# Minibinder substitutions against a DUF2171 protein

The target was a DUF2171 domain-containing protein from Paraburkholderia, and the sequence used may be a single domain of it.

Target sequence: MPKKEAKDLQVGDVQLHAGMVRQTIVSVTPIGRTGGYVEITSHQLGKPDNVEVATVPAHMLVEVIED

Starting design, an 80-residue minibinder: MSEEEEREIMDFLFSSLRSFNARVTRLAREGDEEAIKEFARRHFTLHRPLFERILRRSSDPEVRRLVNSAMDYYESLLNN

Predicted complex (target, then binder):
């Protein structure tokens, strides 16, 4: 399963959270005094009206679904 | 551990994690990154025994992946 750093997520990427939940990335925004965190907005695949927000370290590795 | 007890512990841990992440978001927006690390340390220390109990007693690979992912998140915050 390919991984990328959270800061490198692109809008439209599909993240596989905890090996189970597909999350379509809506936005990735650097936050924090040093840019050490990213604020990610996403929705579960198939639920575009249910947008969730999470903040993770910018360099945290996350799983991304390959095409 | 019974399946009901495991579910209750998992529900508690992940509900707590959701609240924790909301606080991390607020602290990051405010630029208080030292507070993030301190809050993460306290929160992880408080809940680590339950995460570890699940890992000792559960053979469900989905449960194990969720718990390991949660612990990795805390460690990423502490090491950031």
């Amino acid at each position: 399963m390919p991984k990328k750093e959270a800061k490198d997520l692109q809008v439209g990427d599909v993240q596989l959270h905890a090996g189970m939940v597909r999350q379509t990335i809506v936005s990735v925004t650097p936050i924090g005094r040093t840019g050490g965190y990213v604020e990610i907005t996403s929705h579960q695949l198939g639920k575009p009206d249910n947008v969730e927000v999470a903040t993770v370290p910018a360099h945290m590795l996350v799983e991304v679904i390959e095409d | 551990m019974s399946e009901e007890e495991e579910r209750e512990i998992m529900d508690f841990l992940f509900s707590s994690l959701r609240s924790f992440n909301a606080r991390v978001t607020r602290l990051a927006r405010e630029g208080d990154e030292e507070a993030i690390k301190e809050f993460a340390r306290r929160h992880f220390t408080l809940h680590r025994p339950l995460f570890e109990r699940i890992l000792r007693r559960s053979s469900d690979p989905e449960v194990r992946r969720l718990v390991n992912s949660a612990m990795d998140y805390y460690e990423s915050l502490l090491n950031n």

The site on the target was a surface of strands carrying Ile31, Tyr37, Glu39 and Glu52 through Pro57, bordered by loops at Ala18 to Met20, Gly32 to Thr34 and His59 to Met60. The binder met it with three helices.

All structures and binding effects described here were computed, and none was measured. Each round altered the baseline, meaning the best design so far, and was compared with it. Substitutions always refer to the binder, as do residues not marked as the target's.

## Along helix 3 and the central strands

Round 1 tested I36L+R65E, and with these applied, predicted binding was maintained. In helix 2, Leu36 lay against target Tyr37 as isoleucine had, while position 65 in helix 3 only grazed the target with either charge. Hydrogen bonds to target Arg33 disappeared, and Asn21 gained one to the backbone of target Val53. The baseline stayed as it was.

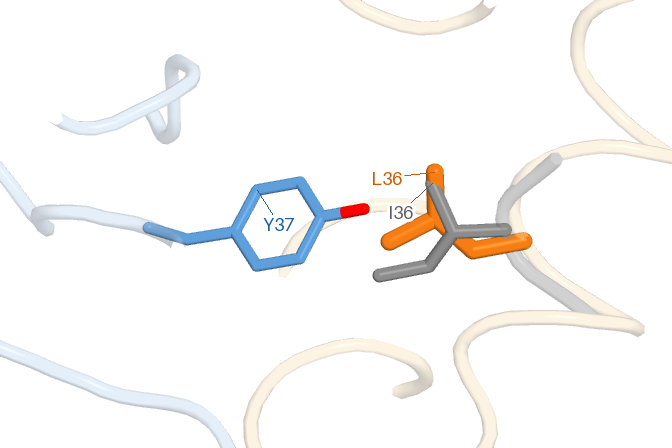
I36L beside target Tyr37, with the old side chain in gray, the new one in orange and the target in blue. Dashes in these pictures mark polar contacts in a single prediction; some don't hold up in repeat predictions, and the text doesn't count them.

In round 2, I36V+Y73L probably left the binder holding the modelled target about as tightly. Val36 still reached target Tyr37. Leu73, in helix 3, lacked the tyrosine's hydrogen bond to the backbone of target Thr55, but kept contact with target Val56 and Met60 and added target Ala18. New packing may have offset lost hydrogen bonding. Neither substitution was kept.

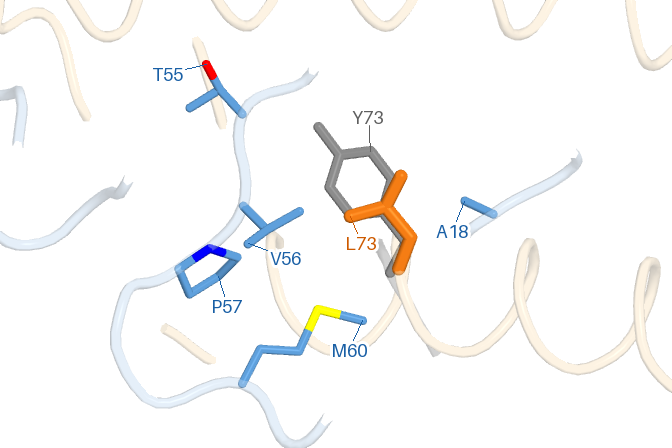
Y73L among target Ala18, Thr55, Val56, Pro57 and Met60.

The predicted outcome for N21H+L66V in round 3, relative to the baseline, was a gain. In helix 1, His21 stayed against target Ala54 but hydrogen-bonded to the target backbone at Ala18 instead of Thr55. In helix 3, Val66 exchanged target Met20 for target Gly19 and Val21, and Ser69 formed hydrogen bonds to the same loop. Closer engagement of that loop may explain the gain, although neither substitution was tested alone. Both entered the baseline.

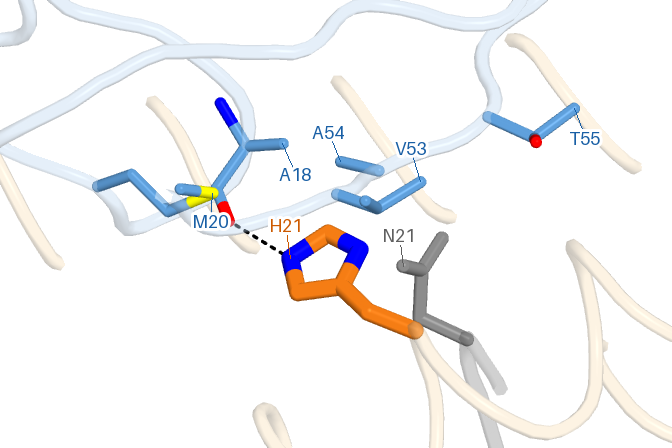
N21H with target Ala18, Met20, Val53, Ala54 and Thr55.

Carrying E62D in round 4, the binder was expected to attach less firmly. Glu62 in helix 3 had only brushed target Val21, whereas the shorter aspartate rested on target Met20. However, Val66 lost target Gly19 and Val21, and Arg65 moved from target Leu16 to Gly19. This rearrangement may have cost more than the new contacts supplied, and Glu62 was retained.

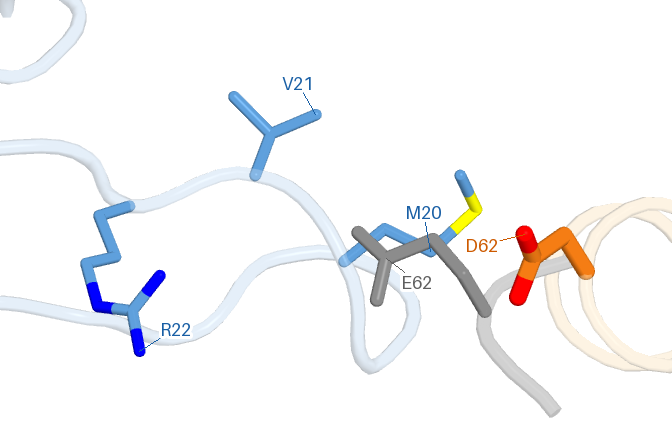
E62D near target Met20, Val21 and Arg22.

## Around target Tyr37 and Pro57

With E33D+I36V+L77W applied in round 5, predicted binding was enhanced. Near the end of helix 3, Leu77 had touched only target Pro57. Tryptophan spread across target Tyr37, Val56, Pro57 and Met60 and hydrogen-bonded to the backbone of target Thr55, a role that suits a broad ring bearing an NH donor. In helix 2, Asp33 added packing against target Gly32 and Arg33 and a hydrogen bond to target Thr34, while Val36 stayed on target Tyr37.

The binder also shifted, bringing Phe14 onto target Met20 and Thr25 onto target Val53. All three substitutions were carried forward, with their separate contributions unresolved.

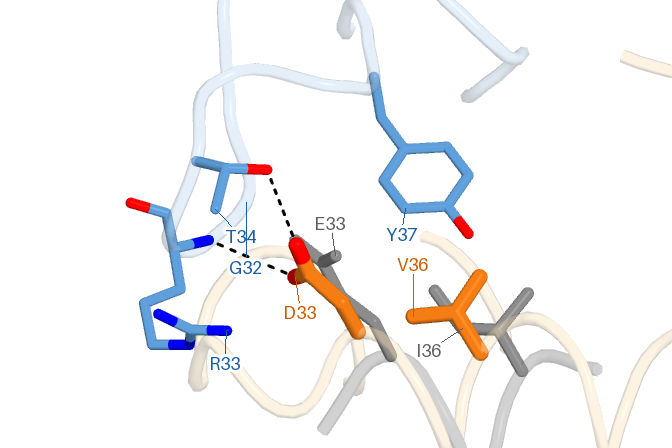
E33D+I36V beside target Gly32, Arg33, Thr34 and Tyr37.

In round 6, R18P+N80H was predicted to leave the binder holding far less tightly. Arg18 in helix 1 had formed a salt bridge with target Glu52, and the terminal Asn80 had rested on target Pro57 and Met60. The variant could not be placed reliably and was dropped. Proline removes the charge and tends to disrupt helices, a plausible cause, but the histidine may also have contributed.

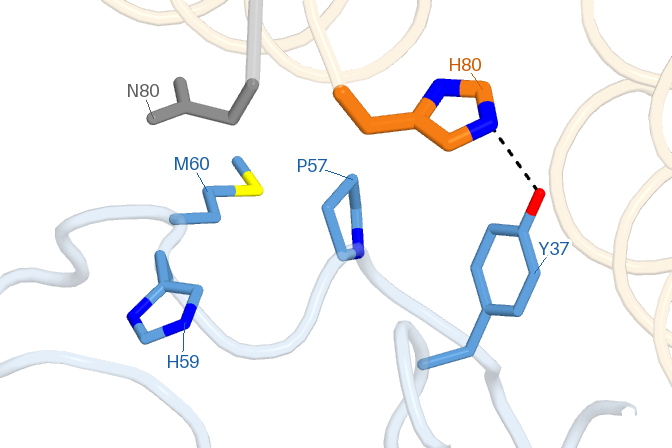
N80H with target Tyr37, Pro57, His59 and Met60.

Against the baseline, the computed outcome for L17V+W77F in round 7 was a large loss. Leu17 in helix 1 had skimmed the target around Ala18, and valine made no lasting contact. Phe77 kept target Tyr37 and Pro57 but lost target Val56, Met60 and the Thr55 hydrogen bond. The smaller ring, which has no donor, seemed the likelier cause. The pair was discarded.

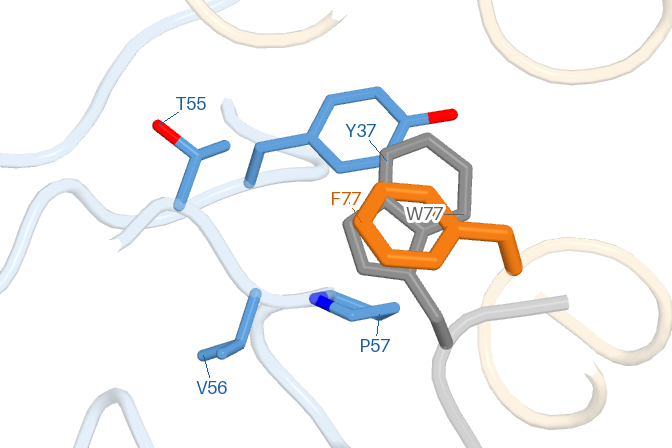
W77F with target Tyr37, Thr55, Val56 and Pro57, the old binder laid onto the new pose.

Carrying S69T+W77I in round 8, the binder was expected to attach much less firmly. In helix 3, Thr69 touched target Ala18 where serine had touched target Gly19. Ile77 reached only target Pro57, and the binder shifted, taking Phe14 off target Met20. As in the previous round, a smaller hydrophobic residue appeared unable to replace tryptophan, although a second substitution again clouded the comparison. The baseline stood.

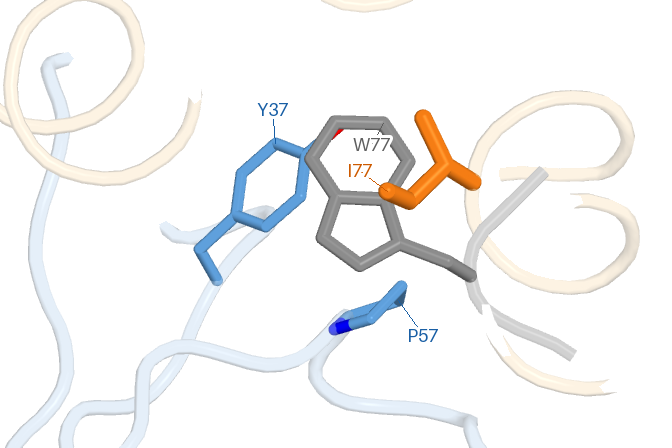
W77I with target Tyr37 and Pro57, the old binder laid onto the new pose.

## The target's Gly32 loop and neighbouring strands

With A28T+D33W+N80V applied in round 9, predicted binding was sharply reduced. Ala28 in helix 1 had sat against target Ile31, Asp33 had hydrogen-bonded to the adjoining loop, and Asn80 had covered target Pro57 and Met60. Larger residues at 28 and 33 may have crowded the loop, but no dependable pose emerged to show this. None was adopted.

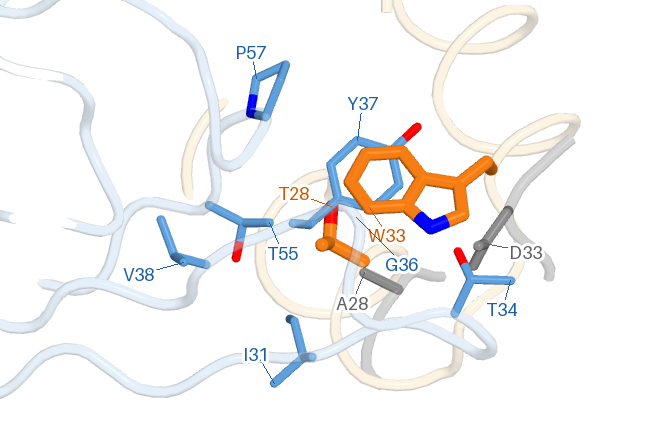
A28T+D33W near target Ile31, Thr34 and Tyr37, the variant laid onto the earlier design's pose.

In round 10, R29N+R65Y probably left the binder holding the modelled target less tightly. Arg29 in helix 1 had paired with target Glu39, whereas the short, neutral asparagine merely brushed target Ile31. Tyr65 preserved the hydrogen bond to the backbone of target Gly19 and added packing there, so the missing salt bridge was the more plausible cause. Both arginines stayed.

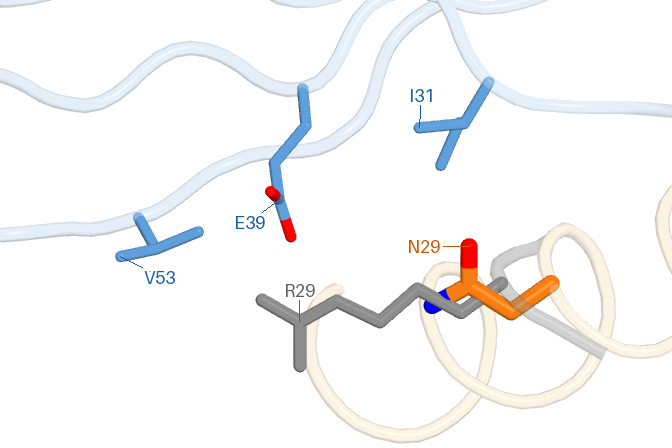
R29N beside target Ile31, Glu39 and Val53.

The predicted outcome for G31S+D33E+R65L in round 11 was a loss relative to the baseline. Ser31, in the loop after helix 1, gained packing and a backbone hydrogen bond with target Arg33. The longer Glu33 kept its hydrogen bonds but no longer nestled against target Gly32 and Arg33, and Leu65 gave up the bond to target Gly19. Either loss could have outweighed the serine's contacts, and the set was rejected.

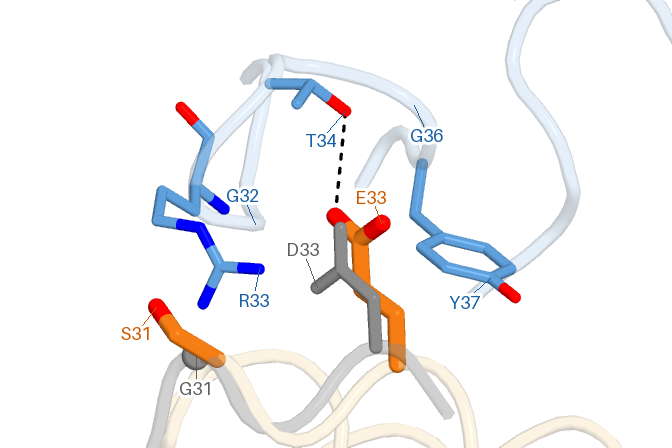
G31S+D33E with target Gly32, Arg33, Thr34, Gly36 and Tyr37.

Carrying T25N+G31E+Y73N in round 12, the binder was expected to attach far less firmly. Thr25 in helix 1 had touched target Val53 and hydrogen-bonded to target Thr55, Gly31 had grazed target Arg33, and Tyr73 had covered target His17, Ala18 and Met60. The variant had no trustworthy placement. Lost nonpolar surface or a less flexible loop might have been responsible, and the baseline was unchanged.

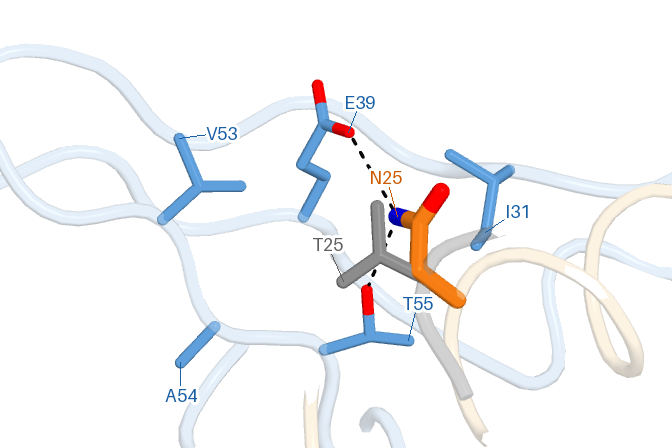
T25N among target Ile31, Glu39, Val53, Ala54 and Thr55.

## From target Met20 across the strand face

With M10K+V66L applied in round 13, predicted binding was enhanced. Neither methionine nor lysine at position 10 in helix 1 made a persistent target contact. Leu66, a return to the starting residue, lay on target Met20 as valine had in the baseline. The contacts did not explain the gain, though leucine generally suits a helix better than valine. Both substitutions joined the baseline.

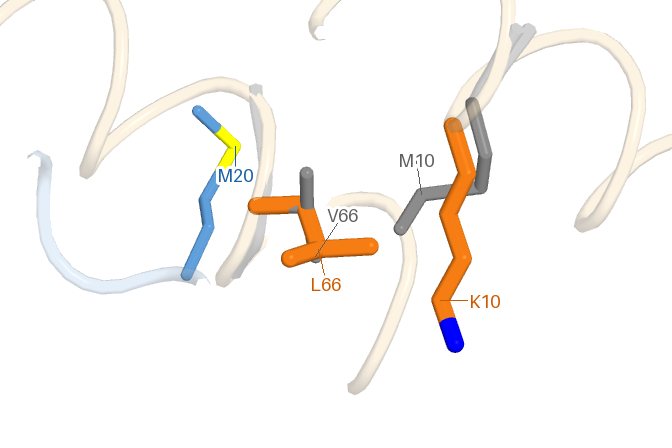
M10K+V66L with target Met20.

In round 14, T25S probably left the binder holding the modelled target less tightly. Serine kept the hydrogen bond to target Thr55 but lost the packing against target Val53, and Asp33 loosened its contact with the target's Gly32 loop. This single substitution suggested that threonine's methyl group mattered even with the hydroxyl preserved. Thr25 was retained.

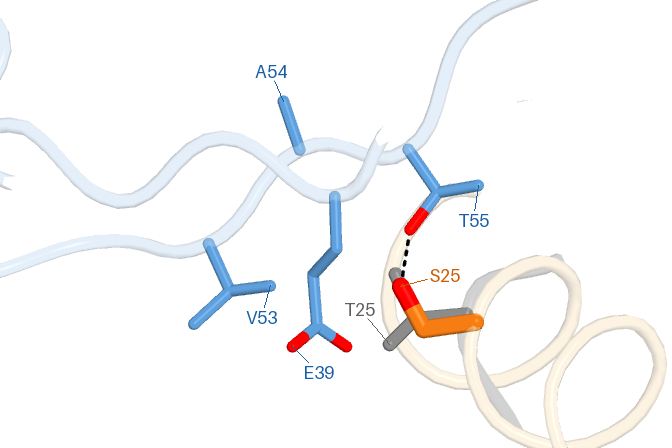
T25S beside target Glu39, Val53, Ala54 and Thr55.

Compared with the baseline, the computed outcome for L17Y+D33E+W77F in round 15 was a large loss. Tyr17 settled against target Ala18, and Glu33 kept the aspartate's hydrogen bonds while losing its packing on target Arg33. Phe77 held target Val56 and Pro57 but lost target Tyr37, Met60 and the Thr55 bond. Removal of tryptophan, shared with rounds 7 and 8, was the leading suspect. Nothing was carried forward.

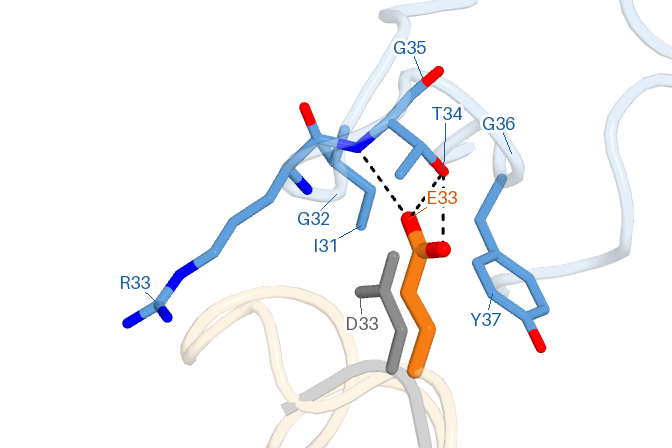
D33E along the target stretch from Ile31 to Tyr37.

Carrying V36F+R65N+N80G in round 16, the binder was expected to attach much less firmly. The original residues had met target Tyr37, the target Gly19 backbone, and target Pro57 and Met60, respectively. With no reliable pose, the new contacts were unknown. Phenylalanine may have been too bulky where isoleucine, leucine and valine had fitted, and glycine left no side chain at the terminus. The baseline stood.

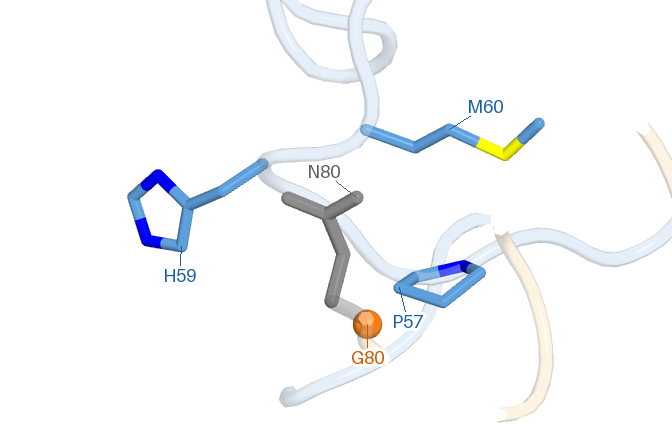
N80G with target Pro57, His59 and Met60, the variant laid onto the earlier design's pose.

With L17F+R29E applied in round 17, predicted binding was reduced. Phe17 made fuller contact with target Ala18 and Met20 than leucine had, but Glu29 replaced the salt bridge with a negative charge close to target Glu39. Thr25 also lost target Val53. Together with round 10, this suggested a preference for positive charge at position 29. The pair was dropped.

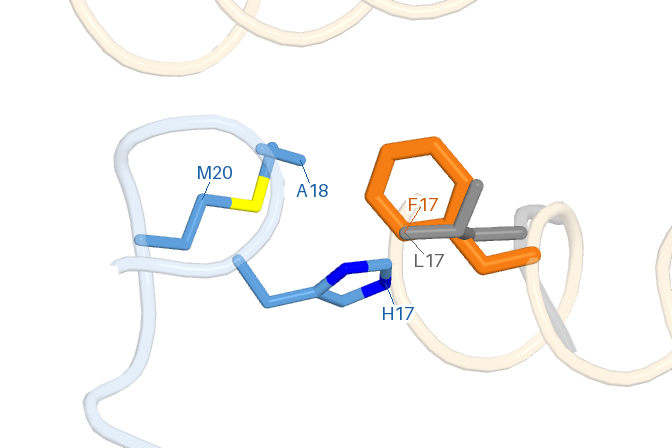
L17F near target His17, Ala18 and Met20.

In round 18, F14L probably left the binder holding the modelled target more tightly. Leu14 in helix 1 lay against target Met20 as phenylalanine had, and Lys10 now touched that methionine and hydrogen-bonded to its backbone. The smaller side chain may have let Lys10 approach. The backbone hydrogen bond between Ala28 and target Gly32 disappeared, so it was apparently dispensable. F14L was kept.

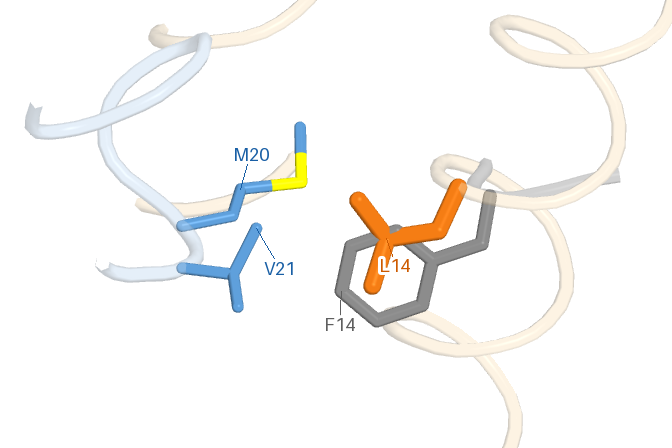
F14L beside target Met20 and Val21.

## The whole interface

The best design overall came from round 18 and was predicted to bind far better than the start. It carried M10K+F14L+N21H+E33D+I36V+L77W.

Final sequence: MSEEEEREIKDFLLSSLRSFHARVTRLAREGDDEAVKEFARRHFTLHRPLFERILRRSSDPEVRRLVNSAMDYYESWLNN

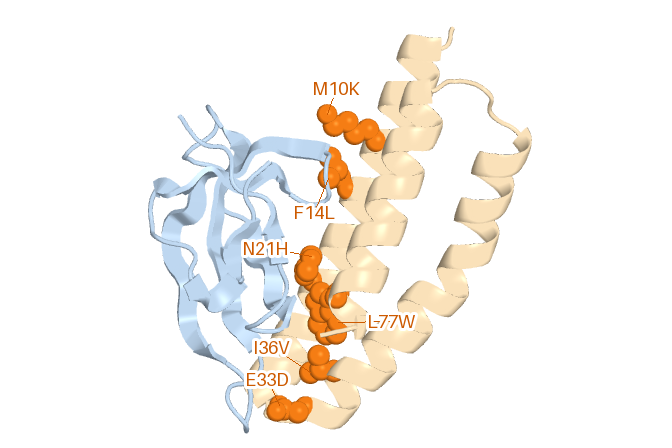
The final complex, with the target in pale blue, the binder in pale orange and the side chains that differ from the start as orange spheres.

The predictions favored tryptophan at binder position 77, spanning target Tyr37, Val56, Pro57 and Met60 while bonding to the target Thr55 backbone. Nearby, they favored a modest aliphatic residue at 36 against target Tyr37, and aspartate at 33 against the target's Gly32 to Thr34 loop. Tyr73 and Asn80 added packing around target Met60, although leucine at 73 had been tolerated in an early pair.

Along helix 1, the preferred design had threonine at 25 to combine packing with hydrogen bonding, and arginines at 18 and 29 opposite target Glu52 and Glu39. His21 lay on target Ala54 and, in the final model, bonded to the target Thr55 backbone. Target Met20 was best served by leucines at 13, 14 and 66 together with Lys10, while Arg65 bonded to the backbone of target Gly19.

The predictions disfavored serine at 25 and aspartate at 62, each tested alone. They also disfavored variants with a smaller residue in place of Trp77, a neutral or acidic residue at 29, proline at 18, an aromatic residue at 33 or 36, or a replacement for Asn80. Those substitutions always came with others, so their individual costs remained inferences.